Q: The target is the molybdopterin synthase sulfur carrier subunit from Alcaligenaceae: MPRQETNVANPATITVLYFAQVAELTGQRHESCPFDAPITGSDWLAQLEARFPQLAPVTRLKLAVNQYHVPHDTLIQPGDEVAVFEPVTGG

The starting design is an 86-residue minibinder: QSYKEMIQETIERVEEFGAGAPMTKRSLRKFLKEMARRNRGTDIARIFRRFIRELDKIGDSPESYSDYIILLARVRRALRELKAAA

The predicted pose of the binder on its target:
Amino acid sequence: MPRQETNVANPATITVLYFAQVAELTGQRHESCPFDAPITGSDWLAQLEARFPQLAPVTRLKLAVNQYHVPHDTLIQPGDEVAVFEPVTGG
Amino acid sequence: QSYKEMIQETIERVEEFGAGAPMTKRSLRKFLKEMARRNRGTDIARIFRRFIRELDKIGDSPESYSDYIILLARVRRALRELKAAA
């Protein structure tokens, strides 16, 4: 019956956008990451640091979730678009 | 080349720009203008012209860098929505 209905309304991934130095350090412009349960930005950044130790300390990085600048304790959810970038030095 | 492919290529250029050197208001404006010119006569160009206007409302101070990042992410999102509708 619901063959044309899928579970796309809650996909099991997030889309990650990497900017400037973060893109250089990860070697990627964007990534689709497996993501099936909500976690905080802090917990997600810890997972990112484990994958890319050169990003450490990840507490320095800024997050935008679905086009809004957010604090690290914000929940990231399946289907979210997450941008990761450094603060501007000297600014 | 199909319209969906044109939009996808444009998304990739936006991603490439964001991954490069840290953008400034000037470099971001130049990029948005170039993309609007390349895509003249399309809804793609309309998106870029909209965000040029939004950029002109953002200051040229050190605190504005996060706003440039978010603006570029919004451009990318608008292009993805256009692609989904095409």

Where do they meet?

A: All structures and binding effects here are predicted by computation rather than measured in a laboratory. The binder's helix 4 lays Tyr65, Ser66, Ile69 and Leu72 across a hydrophobic patch formed by target Phe19, Phe85 and Val88. Binder Ile70, Arg74 and Arg77 gather around target Gln67, and binder Arg76 forms a salt bridge with target Glu81. On helix 1, Glu15 and Glu16 lie against target Arg29, Glu15 hydrogen-bonds to target His30, and Gly18 makes a backbone-to-backbone hydrogen bond with target Ala20.

Q: The first round changes the binder by Glu15Thr + Glu16Gln + Ile69Tyr + Arg74Thr. What happens?

A: Predicted binding is greatly reduced, so the starting design remains the running best. The variant has no reliable placement. Tyrosine may be too bulky where Ile69 meets target Phe19 and Phe85, and the short threonines may miss the hydrogen bonds to target His30 and Gln67, but no swap can be singled out.

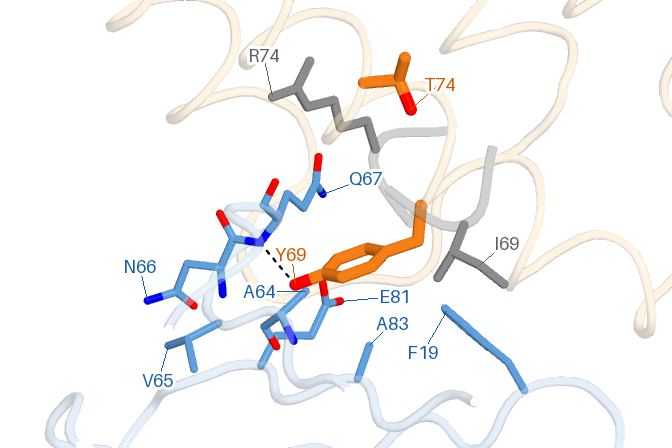
Binder swaps Ile69Tyr and Arg74Thr, with old side chains gray, new ones orange, and target residues including Phe19 and Gln67 blue. Here and below, any dashes link polar atoms that lie close in one sampled model; the text goes by what most predictions agree on, which may be fewer bonds.

Q: What about Glu12Asp + Ala21Gln?

A: This design is more likely to bind, by the model, and becomes the running best. Binder position 12, in helix 1, only grazes target Arg29 with either acid, and loop position 21 has no lasting target contact before or after. The contacts do not explain the gain.

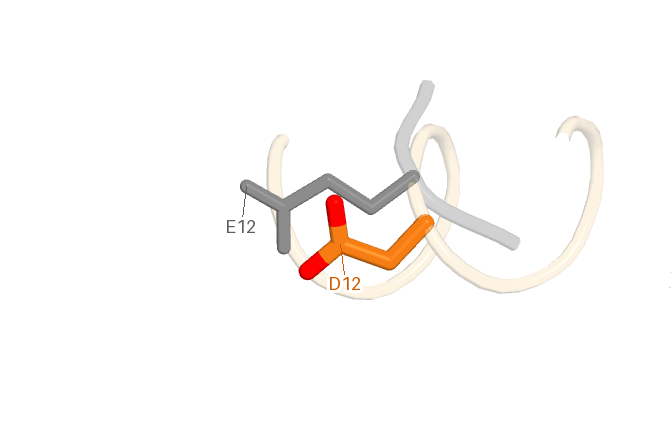
Binder swap Glu12Asp, with no target residue near enough to draw.

Q: With those carried forward, how does Glu15Gln + Ala19Ile + Ile69Met + Ile70Thr fare?

A: It is predicted to destabilize the complex severely, and its docking is uncertain. In the running best, Ile69 covers the target's two phenylalanines, while Ile70 nestles among target Ala64, Gln67, Tyr68 and His69. Flexible methionine and polar threonine may fit there less well, though the helix 1 swaps near target Arg29 could contribute.

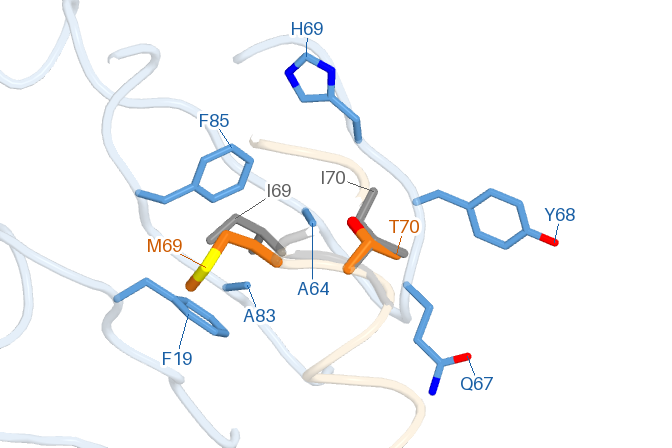
Ile70Thr and Ile69Met laid onto the earlier design's pose, with target Phe19, Tyr68, His69 and Phe85.

Q: And Glu16Arg + Gly20Tyr?

A: Predicted binding falls sharply, with no dependable arrangement of the chains. Binder Glu16 lies against target Arg29, so arginine would bring like charges together. Tyrosine also adds bulk where the binder's loop skims target Ala20. Either could be responsible.

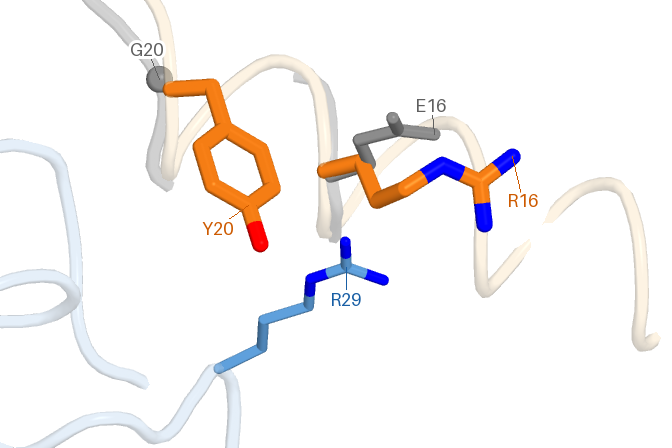
Gly20Tyr and Glu16Arg overlaid on the earlier pose, with target Arg29.

Q: What does Phe31His do alone?

A: It makes the design far less likely to bind, by the model. Neither residue at this helix 2 position keeps contact with the target, so the interface offers no explanation. Perhaps the phenylalanine supports the binder's own fold in a way the more polar histidine cannot.

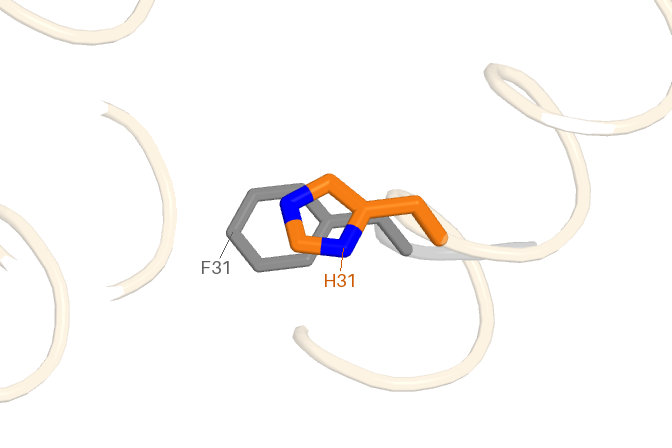
Binder swap Phe31His, with no target residue within drawing range.

Q: The next round is Glu15Tyr + Leu72Lys + Arg74Ala + Arg77Pro. How does it go?

A: The set is predicted to destabilize the complex greatly, leaving its geometry unresolved. Lysine puts a charge where Leu72 meets target Phe19, and proline removes the salt bridge from Arg77 to target Glu81 and may distort helix 4. The side chains touching target His30 and Gln67 from positions 15 and 74 change too.

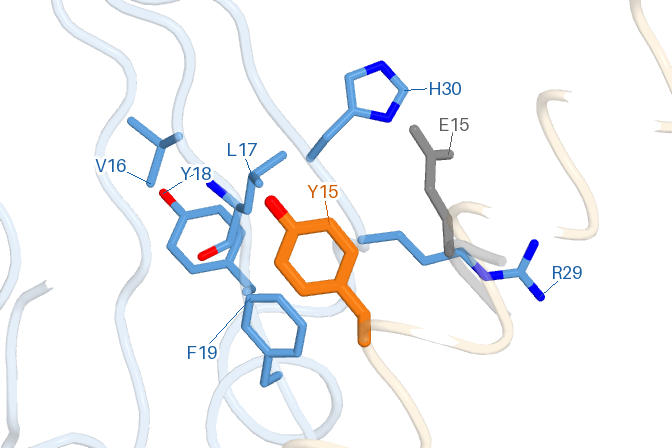
Glu15Tyr laid onto the earlier pose, with target Tyr18, Arg29 and His30.

Q: How about Ile70Thr + Arg74Asn?

A: Predicted binding is much reduced, and the model cannot place the binder with confidence. Both original residues touch target Gln67, and Ile70 also reaches the rings of target Tyr68 and His69. Shorter polar replacements probably cover this target loop poorly.

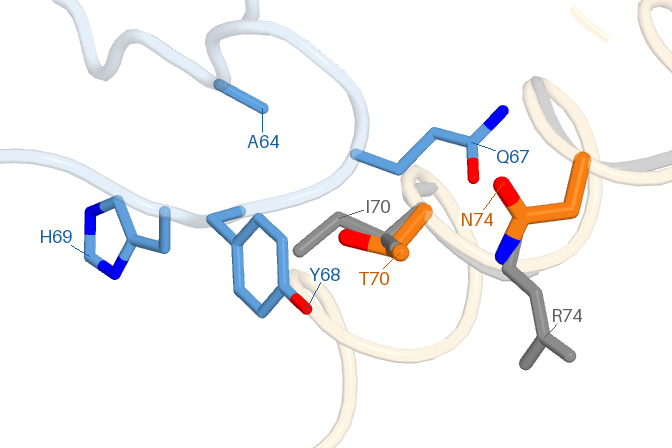
Ile70Thr and Arg74Asn on the earlier pose, with target Ala64, Gln67, Tyr68 and His69.

Q: What comes of Ala19Leu + Gly20Lys?

A: The design is less likely to bind, by the model. Leucine rests against target Arg29 as alanine does, and lysine, like glycine, only brushes target Ala20. Meanwhile binder Glu16 loses target Arg29 and binder Tyr65 loses target Phe85, suggesting that the added bulk shifts the fit.

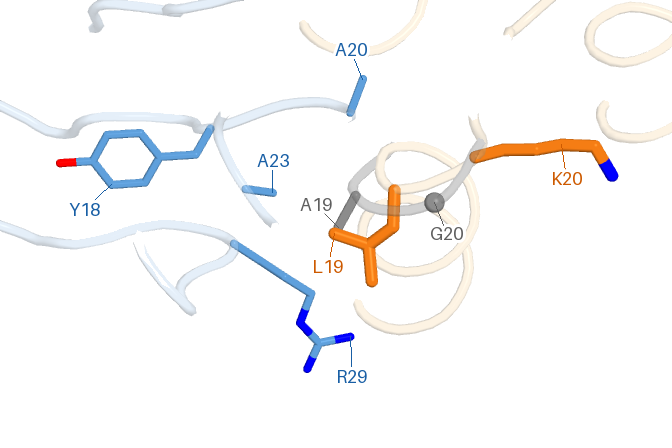
Ala19Leu and Gly20Lys with target Tyr18, Ala20, Ala23 and Arg29.

Q: And Tyr65Gln + Arg77Thr?

A: A large reduction in predicted binding follows. Binder Gln65 keeps target Val88 but loses the tyrosine's contact with target Phe85. Binder Thr77 hydrogen-bonds to target Gln67 and Glu81, replacing a salt bridge to the latter. Those bonds apparently do not repay the lost aromatic contact and charge pairing.

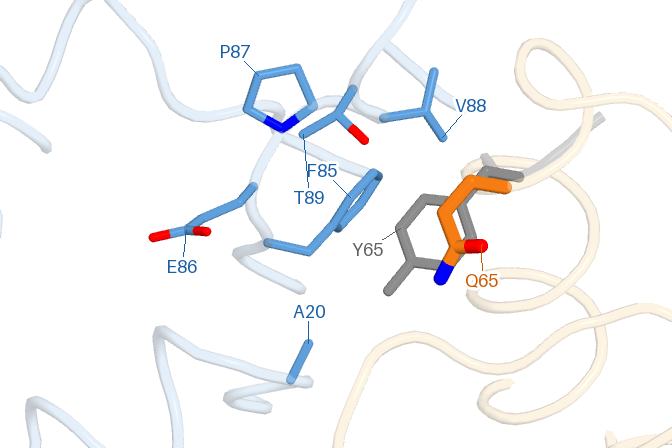
Tyr65Gln with target residues including Phe85 and Val88.

Q: What is the result of Glu16Gln + Ile69Glu?

A: The pair is predicted to destabilize the complex strongly, and no trustworthy pose emerges. Glutamate would put a charge against target Phe19 and Phe85, a costly setting for a group that prefers water. Glutamine also removes the negative charge beside target Arg29.

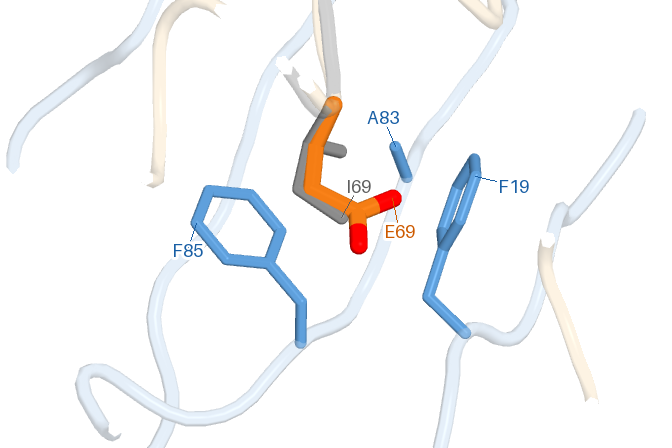
Ile69Glu overlaid on the earlier pose, with target Phe19, Ala83 and Phe85.

Q: What about Arg74His by itself?

A: Predicted binding is greatly reduced, and here the cause is a single swap. Binder Arg74 lies along target Gln67, and in the starting design it also hydrogen-bonds to that residue's backbone. With histidine the placement becomes uncertain, suggesting that arginine's reach and hydrogen-bond donors matter.

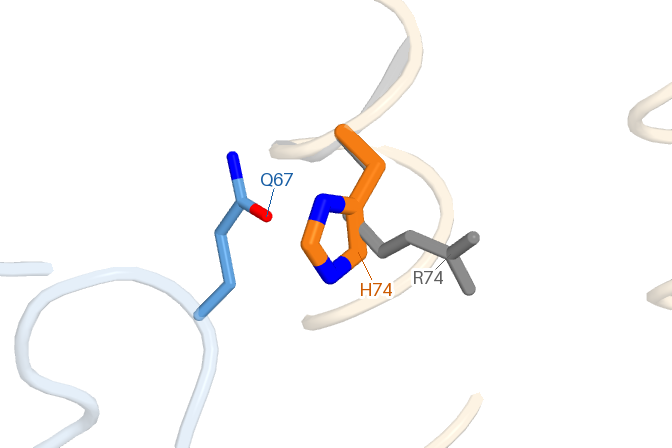
Arg74His laid onto the earlier pose, with target Gln67.

Q: How does Glu15Arg + Ala73Met do?

A: It is less likely to bind, by the model. Binder Arg15 still touches target His30 but loses the hydrogen bond and the contact with target Arg29. Met73 reaches target Ala64, Gln67, Glu81 and Ala83, where alanine makes little contact. Its neighbors rearrange, however: binder Ile70 loses target Ala64, and binder Arg76 leaves target Leu17 and takes over Arg77's salt bridge. Methionine may be crowding them.

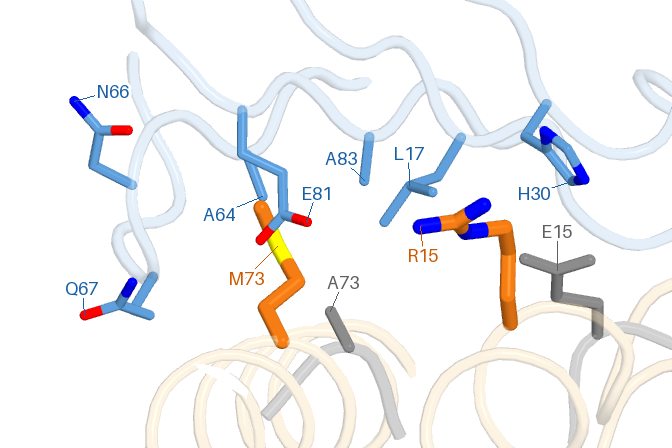
Ala73Met and Glu15Arg with target His30, Ala64, Gln67, Glu81 and Ala83.

Q: And Glu16Tyr + Ser66Gln + Ala73Ile + Arg76Tyr?

A: Predicted binding drops steeply. The tyrosines keep the contacts with target Arg29 and Leu17, Gln66 trades target Phe85 for a hydrogen bond to target His69, and Ile73 reaches target Phe19, Gln67 and Ala83. Yet binder Tyr65, Ile70 and Arg77 lose their links to target Phe85, Ala64 and Glu81, respectively, which may outweigh the gains.

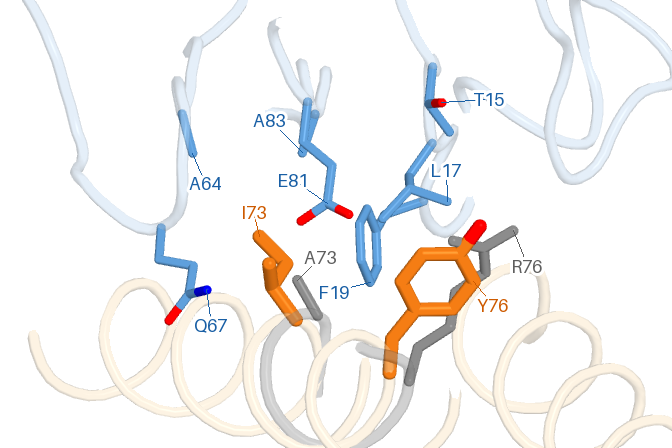
Ala73Ile and Arg76Tyr with target Leu17, Phe19, Gln67 and Glu81.

Q: What does Ala73Val do alone?

A: It is predicted to stabilize the complex and joins the running best. Alanine only skims target Leu17 and Glu81, whereas valine sits against target Leu17 and Phe19, and binder Arg76 gains a salt bridge with target Glu81. Valine seems to fill a small hydrophobic gap. Methionine and isoleucine may be too large, though their accompanying swaps cloud that comparison.

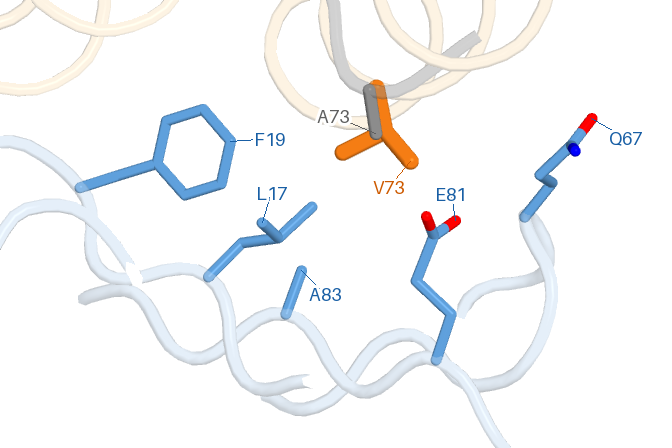
Ala73Val with target Leu17, Phe19, Gln67, Glu81 and Ala83.

Q: On that background, what about Ala19Leu + Ile70Leu?

A: The design is much less likely to bind, by the model, and lacks a settled pose. Binder Ile70 rests on target Tyr68 and His69, where leucine's different branching may fit poorly. But Ala19Leu also appears in an earlier unfavorable round, so either swap could matter.

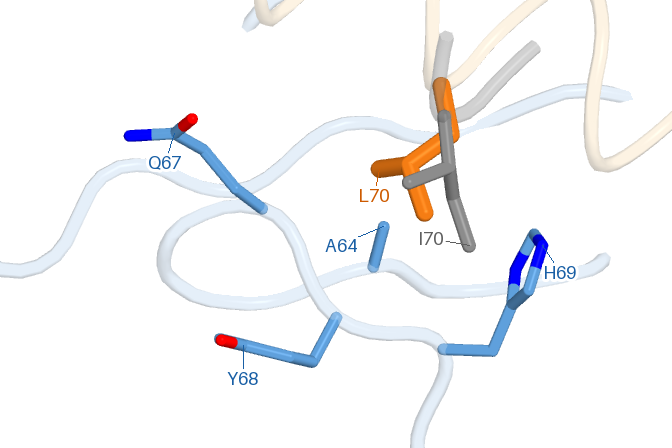
Ile70Leu with target Ala64, Gln67, Tyr68 and His69.

Q: How does Glu16Arg + Tyr65Met + Ser66Asn + Arg76Tyr turn out?

A: Predicted binding is heavily reduced, and the new contacts cannot be read reliably. Tyrosine cannot keep Arg76's salt bridge with target Glu81, and Arg16 would again face target Arg29. The other swaps may disturb the contacts with target Val88 and Phe85.

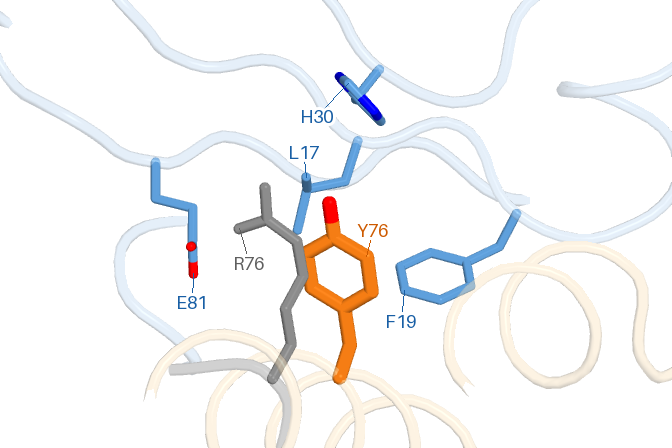
Arg76Tyr with target Leu17, Phe19, His30 and Glu81.

Q: And Glu15Tyr + Tyr65Phe + Arg74Gly + Arg76Gln?

A: Together they are predicted to destabilize the complex greatly, with no clear docking. They replace the side chains that hydrogen-bond to target His30 and the target Gln67 backbone, and remove a charge paired with target Glu81. Glycine may also loosen helix 4, while the effect of phenylalanine near target Val88 cannot be separated out.

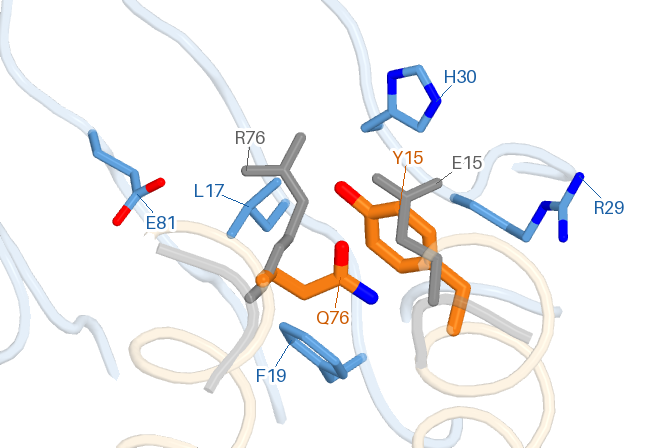
Glu15Tyr and Arg76Gln with target Leu17, Arg29, His30 and Glu81.

Q: What happens with Ser66Ala + Ile69Leu?

A: By the model, the design is far less likely to bind. Both positions still touch target Phe85, position 69 keeps target Phe19, and binder Ala19 even gains contact with target Arg29. These contacts do not account for the drop.

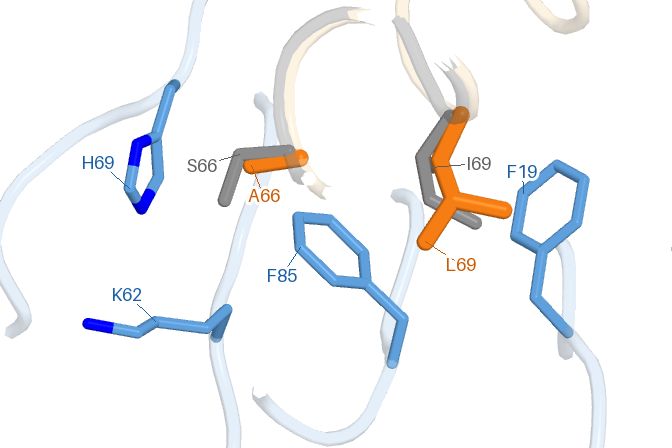
Ile69Leu and Ser66Ala with target Phe19, Lys62, His69 and Phe85.

Q: What about Glu16Tyr + Met35Gln + Ser66Asp + Ile69Val?

A: Predicted binding is improved, making this the running best. Binder Asp66 keeps target Phe85 and adds a salt bridge with target Lys62. Val69 retains both target phenylalanines, Tyr16 stays against target Arg29, and position 35 remains without lasting target contact. Elsewhere, binder Ala19, Met23 and Val73 gain target Arg29, Phe19 and Gln67, respectively, while binder Glu15 loses target Arg29 and Val73 loses target Leu17. The new charge pair plausibly helps, but no variant isolates it.

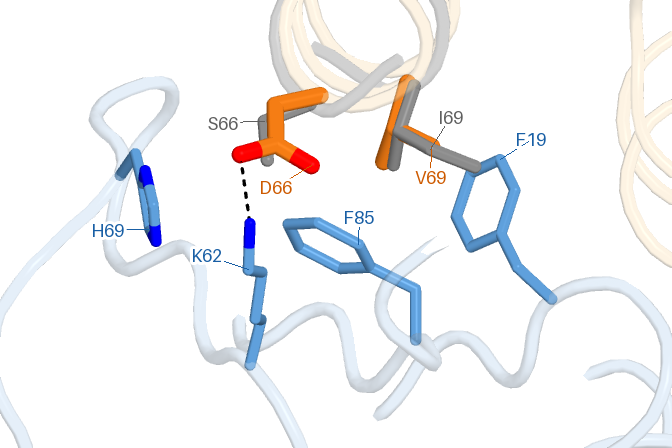
Ser66Asp and Ile69Val with target Phe19, Lys62, His69 and Phe85.

Q: Which design is best overall?

A: That one, carrying Glu12Asp + Glu16Tyr + Ala21Gln + Met35Gln + Ser66Asp + Ile69Val + Ala73Val. By the model, it is far more likely to bind than the start, and its interface is predicted with confidence. Its sequence is: QSYKEMIQETIDRVEYFGAGQPMTKRSLRKFLKEQARRNRGTDIARIFRRFIRELDKIGDSPESYDDYVILLVRVRRALRELKAAA

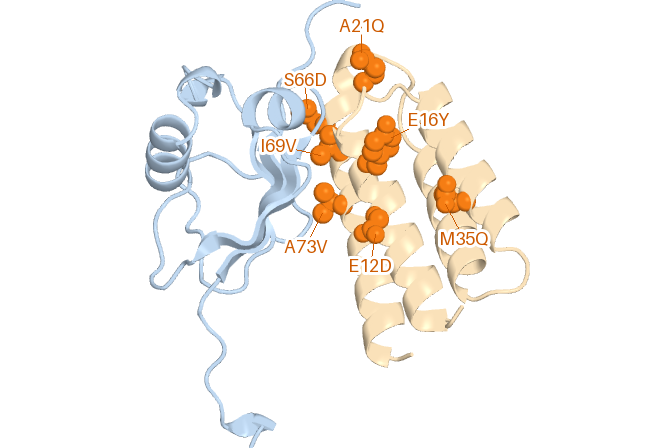
The whole final complex, with the target pale blue, the binder pale orange, and side chains that differ from the start as orange spheres.

Q: So what does this target want from a binder?

A: The predictions favor a closely fitted hydrophobic face on helix 4. Binder Val69, Leu72 and Val73 cover target Phe19, aromatic Tyr65 meets target Phe85 and Val88, and Ile70 rests on the target loop from Gln67 to His69. Valine at 73 is the only improvement shown in isolation.

Around that face, they favor matched polar partners: binder Asp66 with target Lys62, binder Arg76, Arg77 and Arg80 with target Glu81, and the long binder Arg74 reaching the target Gln67 backbone. On helix 1, the favored design keeps the hydrogen bonds from Glu15 to target His30 and from Gly18 to target Ala20, with Tyr16 against target Arg29.

The clearest swaps to avoid, by the model, are Arg74His and Phe31His, the latter despite having no lasting target contact. Less certainly, because the swaps come in groups, the predictions disfavor arginine at binder position 16, added bulk at 19 and 20, large or charged residues at 69, side chains larger than valine at 73, and replacing Glu15, Tyr65, Ile70, Arg76 or Arg77.